Designing a nanobody against a single-stranded DNA-binding protein

The target is a single-stranded DNA-binding protein from Bacteroidota, possibly one domain of it: MRGMNRVMLVGNLGKDPEVKILGDGISVARIQLATTEVFRDKDGTAKADTQWHTVIFWRGLAELAGKYLRKGSLVYVEGKMRYRKYEDKEGVMRYVAEVMANHLLMLDKRMSESKVDDSVEELLPF

The starting nanobody, numbered sequentially along its chain, is: QVQLQESGGGLVQAGGSLRLSCAASGNISSNTPMGWYRQAPGKEREFVAAILSGGITLYADSVKGRFTISRDNAKNTVYLQMNSLKPEDTAVYYCASDFIWYWGQGTQVTVSS

In silico complex, binder last:
């Protein structure tokens, strides 16, 4: 066994997905996903712990995320944690933790396309 | 490539039961998250139930307590047991994995009053 790296999240999008098409035509999408857990403290008072996760989708999943997800969408995502760094255009080193998703399920009632008439149907021919 | 085949639909009286099956072929693992969705005439397709990794299940509020999703990993099949059916449950039912937005032909469920 070499190890295990798996993340499973159920939560809501904090904003619309950010979608980019790279120079070779590959789609990538990024969402900000909120998970909220409720617990009681020592006094019995209900408390909420909300954590934010950056989730990355590639190729077909990126196209589906861009087509169907929007702020507030309730989803299940599954993938693996990745930690990376990069230098921004101002020369500042940035450190990120991301979930590289390989599974996505929509869990809310809204299954319509996020934007009307963007002709995204031609991007999802299956 | 994954192919999904729904079956088990039909005509049933209100209060009755049906069991839908979704047989999967191709490269789908026993832990692949699977969902059931439905589309009534003139309405958008909506989420019904999901079975996740580790056997965790989720349900739309409209079907909680009446529908049960399960899977048989040996047969690569996901089931939707539908009890206490109502006319409002009339729809074409589709199963899907997260890679597949192809909604095949689905299986028609019609609940008469």

All structures and binding effects here are computed predictions that have not been tested by experiment.

1. What does p.Leu52Pro/p.Asp98Gly/p.Trp101Arg do to the starting nanobody? The binder's Leu52, in CDR2, rests against target Tyr76. In CDR3, its Asp98 hydrogen-bonds to target His103 and the Leu104 backbone, and its Trp101 lies against target Leu64. The design is predicted to bind more weakly, so the start remains the template, the best design so far. No reliable binding pose emerges, and the loss cannot be assigned to any one change.

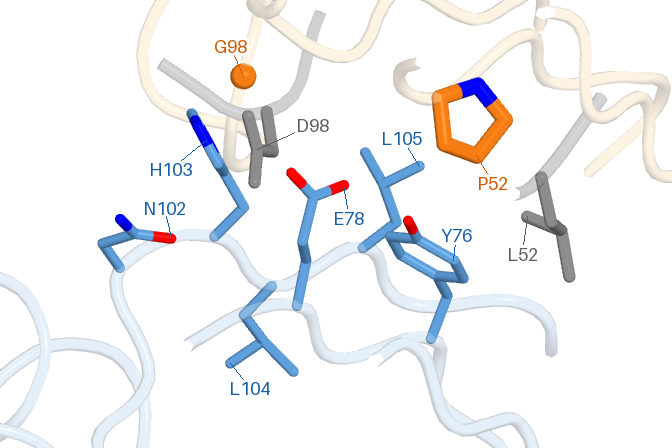
The changes p.Asp98Gly and p.Leu52Pro near target Tyr76, His103 and Leu104, with old side chains gray, new ones orange and target residues blue. Only one of the repeated predictions is pictured each time, with dashes for its possible hydrogen bonds; the description keeps to bonds found in a majority of the models.

2. How does p.Phe99Ala fare? The binder's Phe99, in CDR3, has no consistent contact with the target. Alanine is predicted to bind more tightly, and this design becomes the template. Its Ala99 nestles against target Leu104, and their backbones form a hydrogen bond. A small side chain may make it easier for the loop to settle along this target strand.

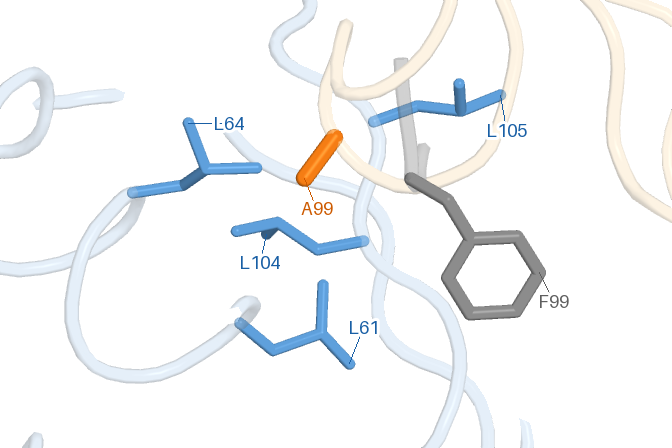
The change p.Phe99Ala near target Leu64 and Leu104, with the old binder laid onto the new pose.

3. What happens with p.Met34Glu? The binder's Met34, in CDR1, only grazes target Leu105. The change is predicted to be harmful and is dropped. Glutamate grazes the same residue, so the contacts do not explain the loss. This position usually points into a nanobody's core, where a charge would be costly.

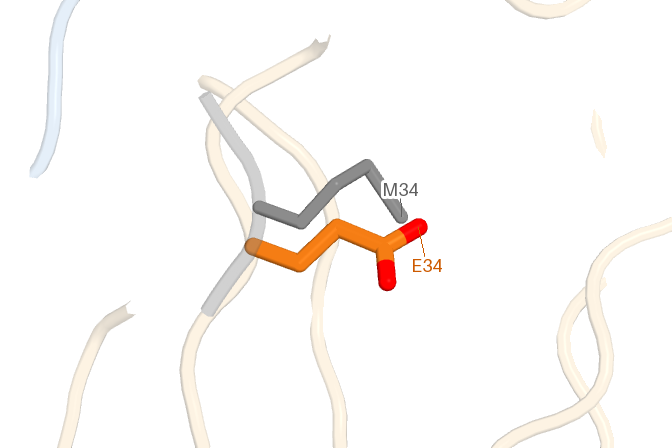
The change p.Met34Glu, with no target residue close enough to draw.

4. What comes of p.Pro33Gly/p.Leu52Pro/p.Asp98Gly? The binder's Pro33, in CDR1, sits against target Tyr76, His103 and Leu105. Its Leu52 also meets that tyrosine, and its Asp98 hydrogen-bonds to that histidine. The result is a large predicted loss, and the template stands. The binder cannot be placed with confidence, perhaps because all three loops give up contacting side chains while the glycines add flexibility.

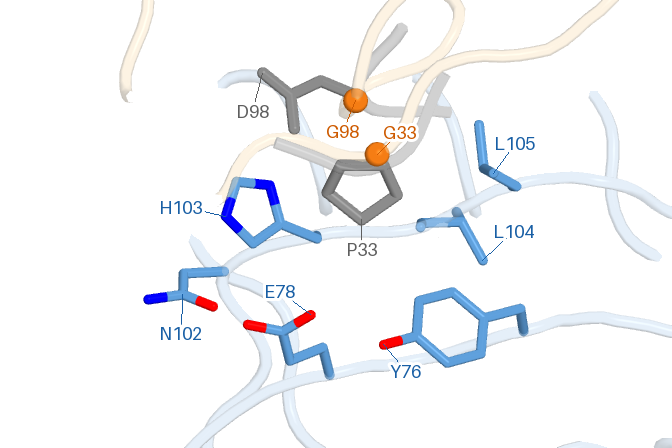
The changes p.Asp98Gly and p.Pro33Gly, laid onto the template's pose near target Tyr76, His103 and Leu105.

5. Where does p.Leu52Ile/p.Leu58Ile/p.Trp101Glu lead? In CDR2, the binder's Leu52 and Leu58 touch target Tyr76 and Leu107 respectively, while its Trp101 covers target Gly60 and Leu64. The combination is predicted to stabilize the complex and becomes the template. Binder Ile52 keeps the tyrosine contact, binder Ile58 just brushes target Val10 and Leu107, and binder Glu101 still meets target Leu64. These contacts offer no clear reason for the gain, though they suggest that position 101 does not need a large ring.

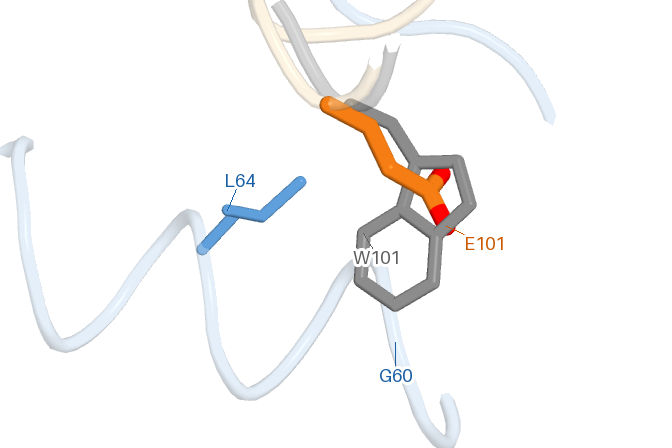
The change p.Trp101Glu beside target Gly60 and Leu64.

6. What is the effect of p.Asp98Asn/p.Ile100Thr/p.Glu101Asp, all in CDR3? The binder's Asp98 hydrogen-bonds to target His103, its Ile100 leans on target Tyr68 and Met106, and its Glu101 touches target Leu64. This design is predicted to bind more tightly, and all three changes carry forward. Binder Asn98 now hydrogen-bonds to the backbone of target Asn102 and Leu104, while binder Thr100 only skims target Leu64. Binder Asp101 lies against target Leu64 and Tyr68, hydrogen-bonds to that tyrosine and forms a salt bridge with target Lys67. Unlike aspartate, asparagine has a side chain that can donate hydrogen bonds to backbone carbonyls. Together, the new polar contacts probably outweigh the lost isoleucine packing.

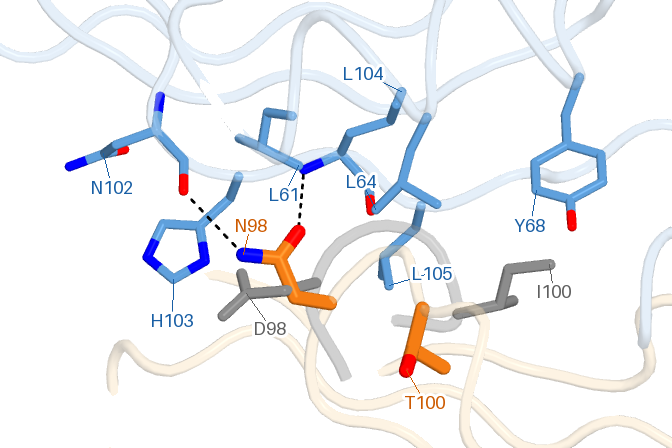
The changes p.Asp98Asn and p.Ile100Thr among target Leu64, Tyr68, Asn102 and Leu104.

7. How does the new template respond to p.Asn98Gly? The binder's Asn98 bonds to the backbone of target Asn102 and Leu104. Glycine brings a predicted loss, so asparagine stays. Binder Gly98 bonds through its own backbone to target Leu104, but the link to Asn102 is gone. Packing shifts elsewhere, and binder Asp101 comes near the like-charged target Glu63. The amide seems to help hold the loop in position.

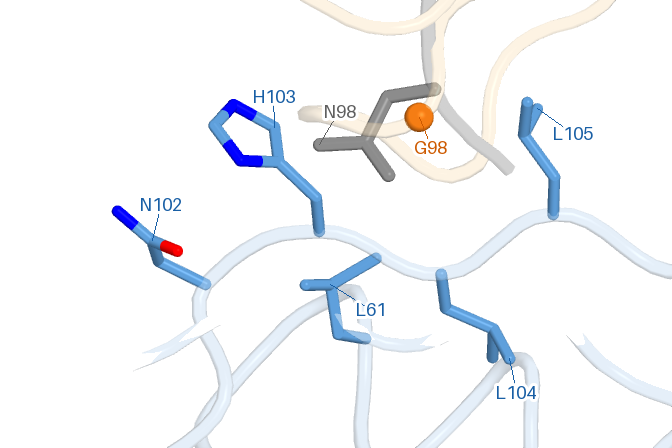
The change p.Asn98Gly beside target Asn102, His103 and Leu104.

8. What about p.Ser29Thr/p.Asn98Gly/p.Thr100Tyr? The binder's Ser29, in CDR1, makes no lasting contact, its Asn98 bonds to the target backbone, and its Thr100 skims target Leu64. The design is predicted to bind more weakly and is set aside. Binder Thr29 remains unengaged, while binder Tyr100 reaches target Gly60 and Leu61. Binder Gly98 bonds to the backbone of target Leu104, but binder Ala99 loses its own bond there. The added packing apparently cannot make up for a disturbed fit along the strand.

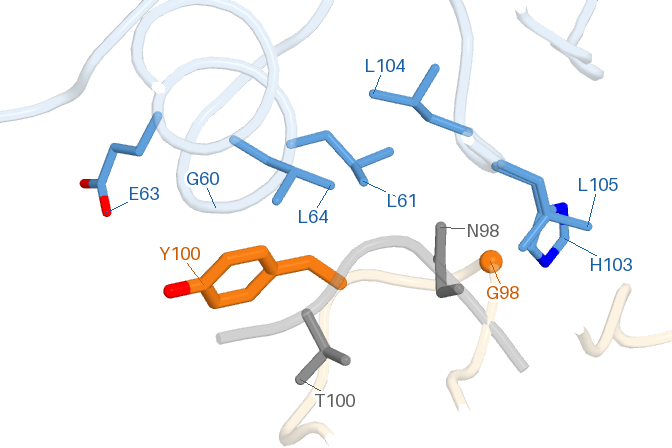
The changes p.Asn98Gly and p.Thr100Tyr near target Gly60, Leu61 and Leu104.

9. What follows from p.Ile52His/p.Asn98Trp/p.Asp101Phe? The binder's Ile52 touches target Tyr76, its Asn98 bonds to the target backbone, and its Asp101 engages target Leu64, Lys67 and Tyr68. The changes are predicted to destabilize the complex greatly and are discarded. There is no trustworthy pose to inspect, but bulky rings are unlikely to reproduce the bonds made by the short polar side chains.

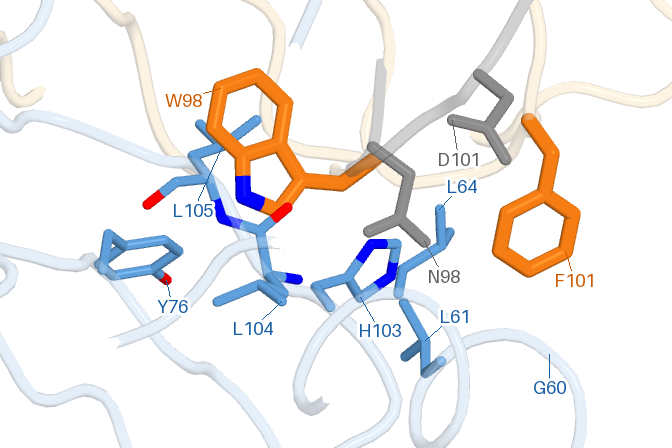
The changes p.Asn98Trp and p.Asp101Phe, laid onto the template's pose near target Leu64, His103 and Leu104.

10. What does p.Asp101Glu do by itself? The binder's Asp101 touches target Leu64, pairs with Lys67 and hydrogen-bonds to Tyr68. Lengthening it is predicted to be harmful, so aspartate remains. Glutamate holds no stable contact, and binder Asn98 loses its bond to target Asn102. With the charge unchanged, the likely cause is geometry: an extra methylene puts the carboxylate out of step with its partners on the target helix.

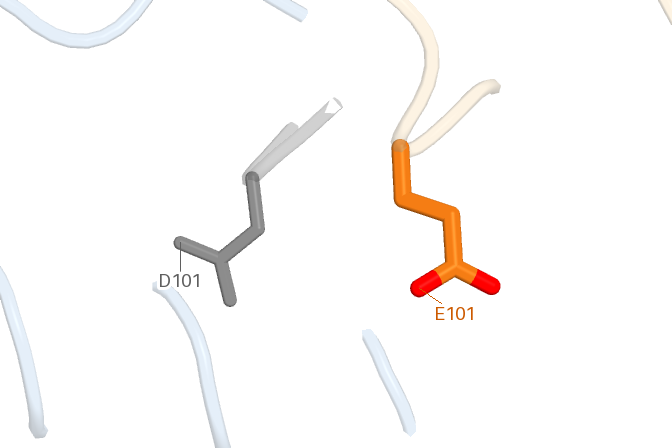
The change p.Asp101Glu, with the old binder laid onto the new pose and no target residue near enough to draw.

11. How does p.Pro33Ile/p.Ser53Gly/p.Asp101Glu turn out? The binder's Pro33 sits against target Tyr76, His103 and Leu105. Its Ser53, in CDR2, touches target Met8 and hydrogen-bonds to Glu78, and its Asp101 holds target Lys67 and Tyr68. Much weaker binding is predicted, leaving the template as it is. No dependable pose is found. Glutamate alone gives a smaller predicted loss, which suggests that one or both of the other changes add to the cost.

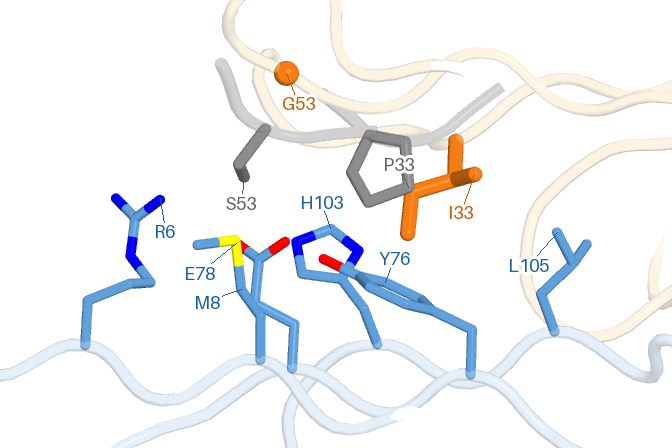
The changes p.Pro33Ile and p.Ser53Gly near target Met8, Tyr76, Glu78 and His103.

12. What results from p.Ile52Leu/p.Ala99Phe/p.Asp101Arg? The binder's Ile52 meets target Tyr76, its Ala99 fits against target Leu64 and Leu104, and its Asp101 pairs with target Lys67. The predicted loss is large, and nothing is kept. Binder Leu52 retains the tyrosine contact, and binder Phe99 keeps alanine's contacts, including the backbone bond, while adding target Tyr68 and Met106. Binder Arg101, however, merely brushes target Leu64. Losing the salt bridge and bringing a positive charge toward the lysine may cost more than extra packing can repay.

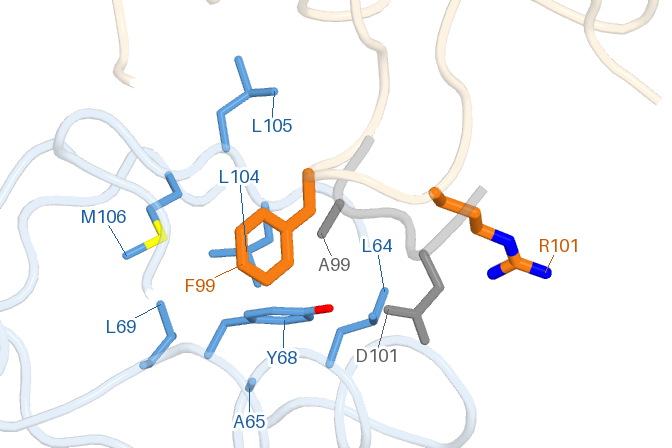
The changes p.Ala99Phe and p.Asp101Arg among target Leu64, Tyr68, Leu104 and Met106.

13. What does p.Pro33Lys/p.Ser53Asp/p.Ser97Met bring? The binder's Pro33 rests on target Tyr76, His103 and Leu105, its Ser53 bonds to target Glu78, and its Ser97, in CDR3, lightly touches target His103 and Leu105. The set is predicted to be very harmful and is not adopted. With no reliable pose, the reasons are tentative: lysine would put a charge on a largely nonpolar patch, and aspartate would face a like-charged glutamate.

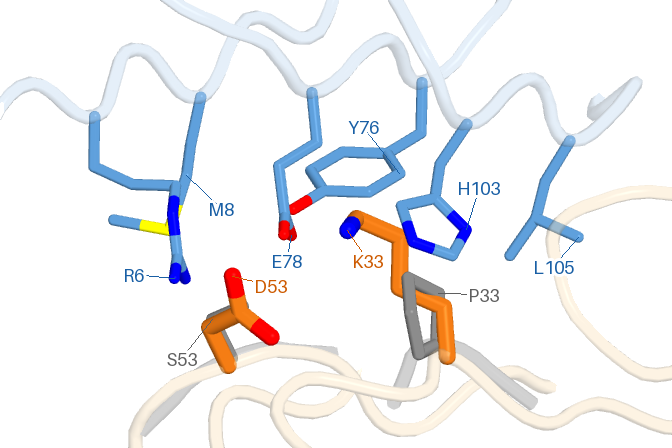
The changes p.Pro33Lys and p.Ser53Asp, laid onto the template's pose near target Met8, Tyr76 and Glu78.

14. How does CDR3 take p.Asn98Gly/p.Ala99Phe/p.Asp101Arg? The binder's Asn98 and Ala99 both bond to the backbone of target Leu104, and its Asp101 engages target Lys67 and Tyr68. The design is predicted to bind far more weakly, so the template holds. Binder Gly98 keeps a bond to target Leu104, but binder Phe99 moves to target Leu61 and His103, and binder Arg101 to target Gly60. The loop appears displaced, and a new salt bridge from the binder's framework Glu44 to target Arg110 evidently does not compensate.

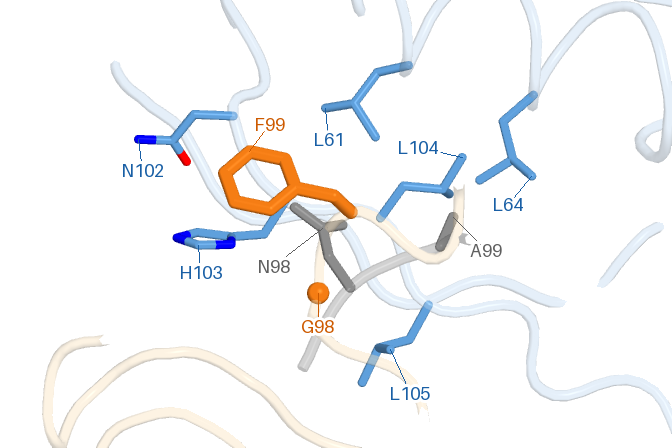
The changes p.Ala99Phe and p.Asn98Gly near target Leu61, His103 and Leu104.

15. What happens under p.Pro33Ala/p.Ile52Leu/p.Asp101Arg? The binder's Pro33 and Ile52 share target Tyr76, and its Asp101 pairs with target Lys67. The changes are predicted to destabilize the complex severely and are left behind. The binding pose is uncertain. Since leucine at position 52 is tolerated in earlier templates, the missing proline ring and the reversed charge are the likelier causes.

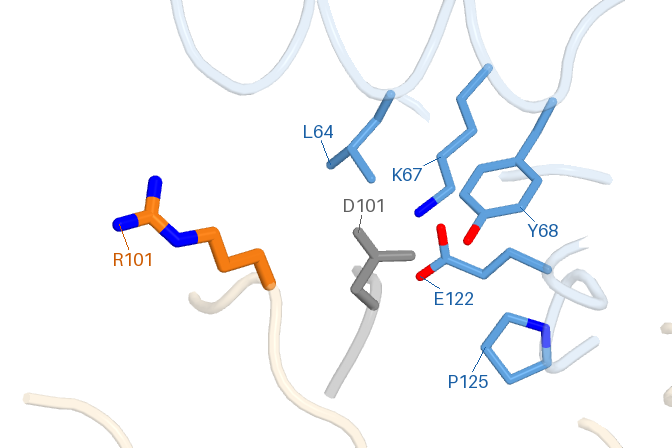
The change p.Asp101Arg, laid onto the template's pose near target Leu64, Lys67 and Tyr68.

16. What does p.Thr100Tyr do alone? The binder's Thr100 makes only glancing contact with target Leu64. The outcome is a predicted loss, and threonine stays. Here the tyrosine finds no steady partner. Binder Phe47 and Asn98 gain contacts, but binder Ala99 parts from target Leu64, and binder Asp101 no longer lies against target Tyr68. The ring may unsettle its neighbors, as it could also do in design 8.

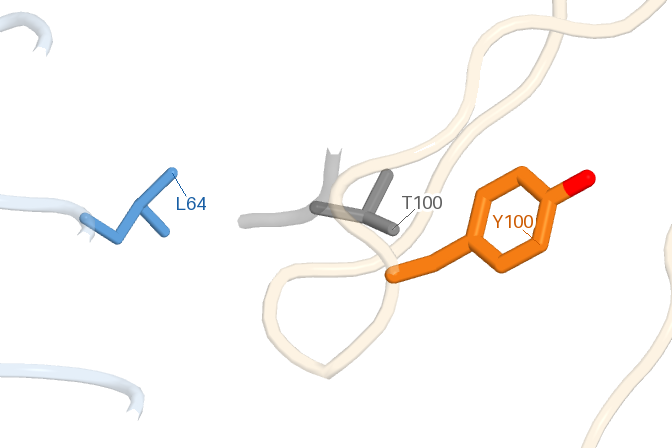
The change p.Thr100Tyr beside target Leu64.

17. How does p.Ser53Val compare? The binder's Ser53 touches target Met8 and hydrogen-bonds to target Glu78. Valine is predicted to be harmless but no real improvement, so the template keeps serine. Binder Val53 retains the methionine contact without the hydrogen bond. That bond may be worth little, or valine's nonpolar surface may offset its loss.

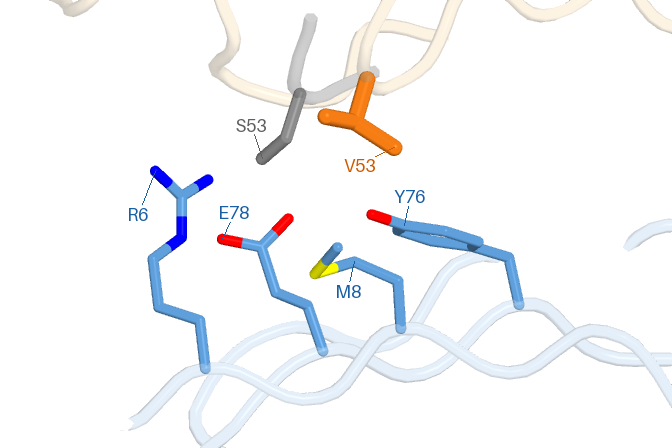
The change p.Ser53Val near target Arg6, Met8, Tyr76 and Glu78.

The best overall is design 6, which has a confidently modeled interface and is predicted to bind far more tightly than the start. It carries p.Leu52Ile/p.Leu58Ile/p.Asp98Asn/p.Phe99Ala/p.Ile100Thr/p.Trp101Asp, and its sequence is: QVQLQESGGGLVQAGGSLRLSCAASGNISSNTPMGWYRQAPGKEREFVAAIISGGITIYADSVKGRFTISRDNAKNTVYLQMNSLKPEDTAVYYCASNATDYWGQGTQVTVSS

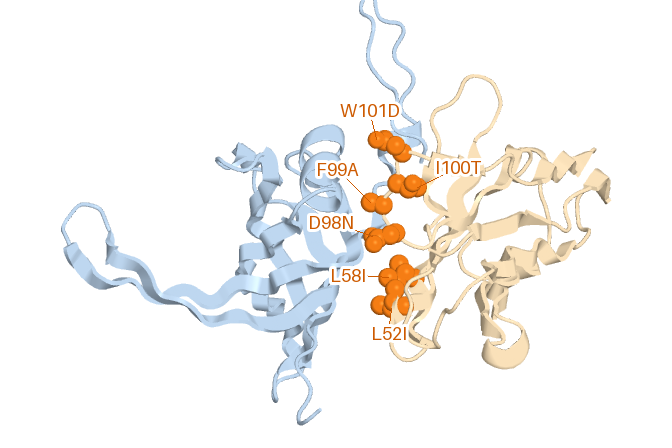
The whole final complex, with the target pale blue, the binder pale orange and side chains that differ from the start as orange spheres.

Against this target, the predictions favor short side chains in CDR3, fitted between a strand and a helix. On the binder, that means asparagine at 98 to bond with the backbone of target Asn102 and Leu104, alanine at 99 to lie close against target Leu64 and Leu104, and aspartate at 101 to meet target Lys67 and Tyr68. Single changes support each of these choices.

The favored binder also keeps Pro33 against target Tyr76, His103 and Leu105, with aliphatic residues at 52 and 58 against target Tyr76 and Leu107, although these positions are only ever changed in combinations. Binder position 53 accepts serine or valine beside target Met8. In the binder's framework, Tyr37 bonds to the backbone of target Met106, while Phe47 and Glu44 rest on target Leu107 and Met111 respectively.

The predictions disfavor glutamate at binder positions 34 and 101, glycine at 98, phenylalanine at 99 and tyrosine at 100. Every combination that replaces binder Pro33, or introduces Pro52 or Arg101, is also predicted to bind more weakly. Overall, they favor preserving the backbone hydrogen bonds and the aspartate's salt bridge over adding bulk for extra contact.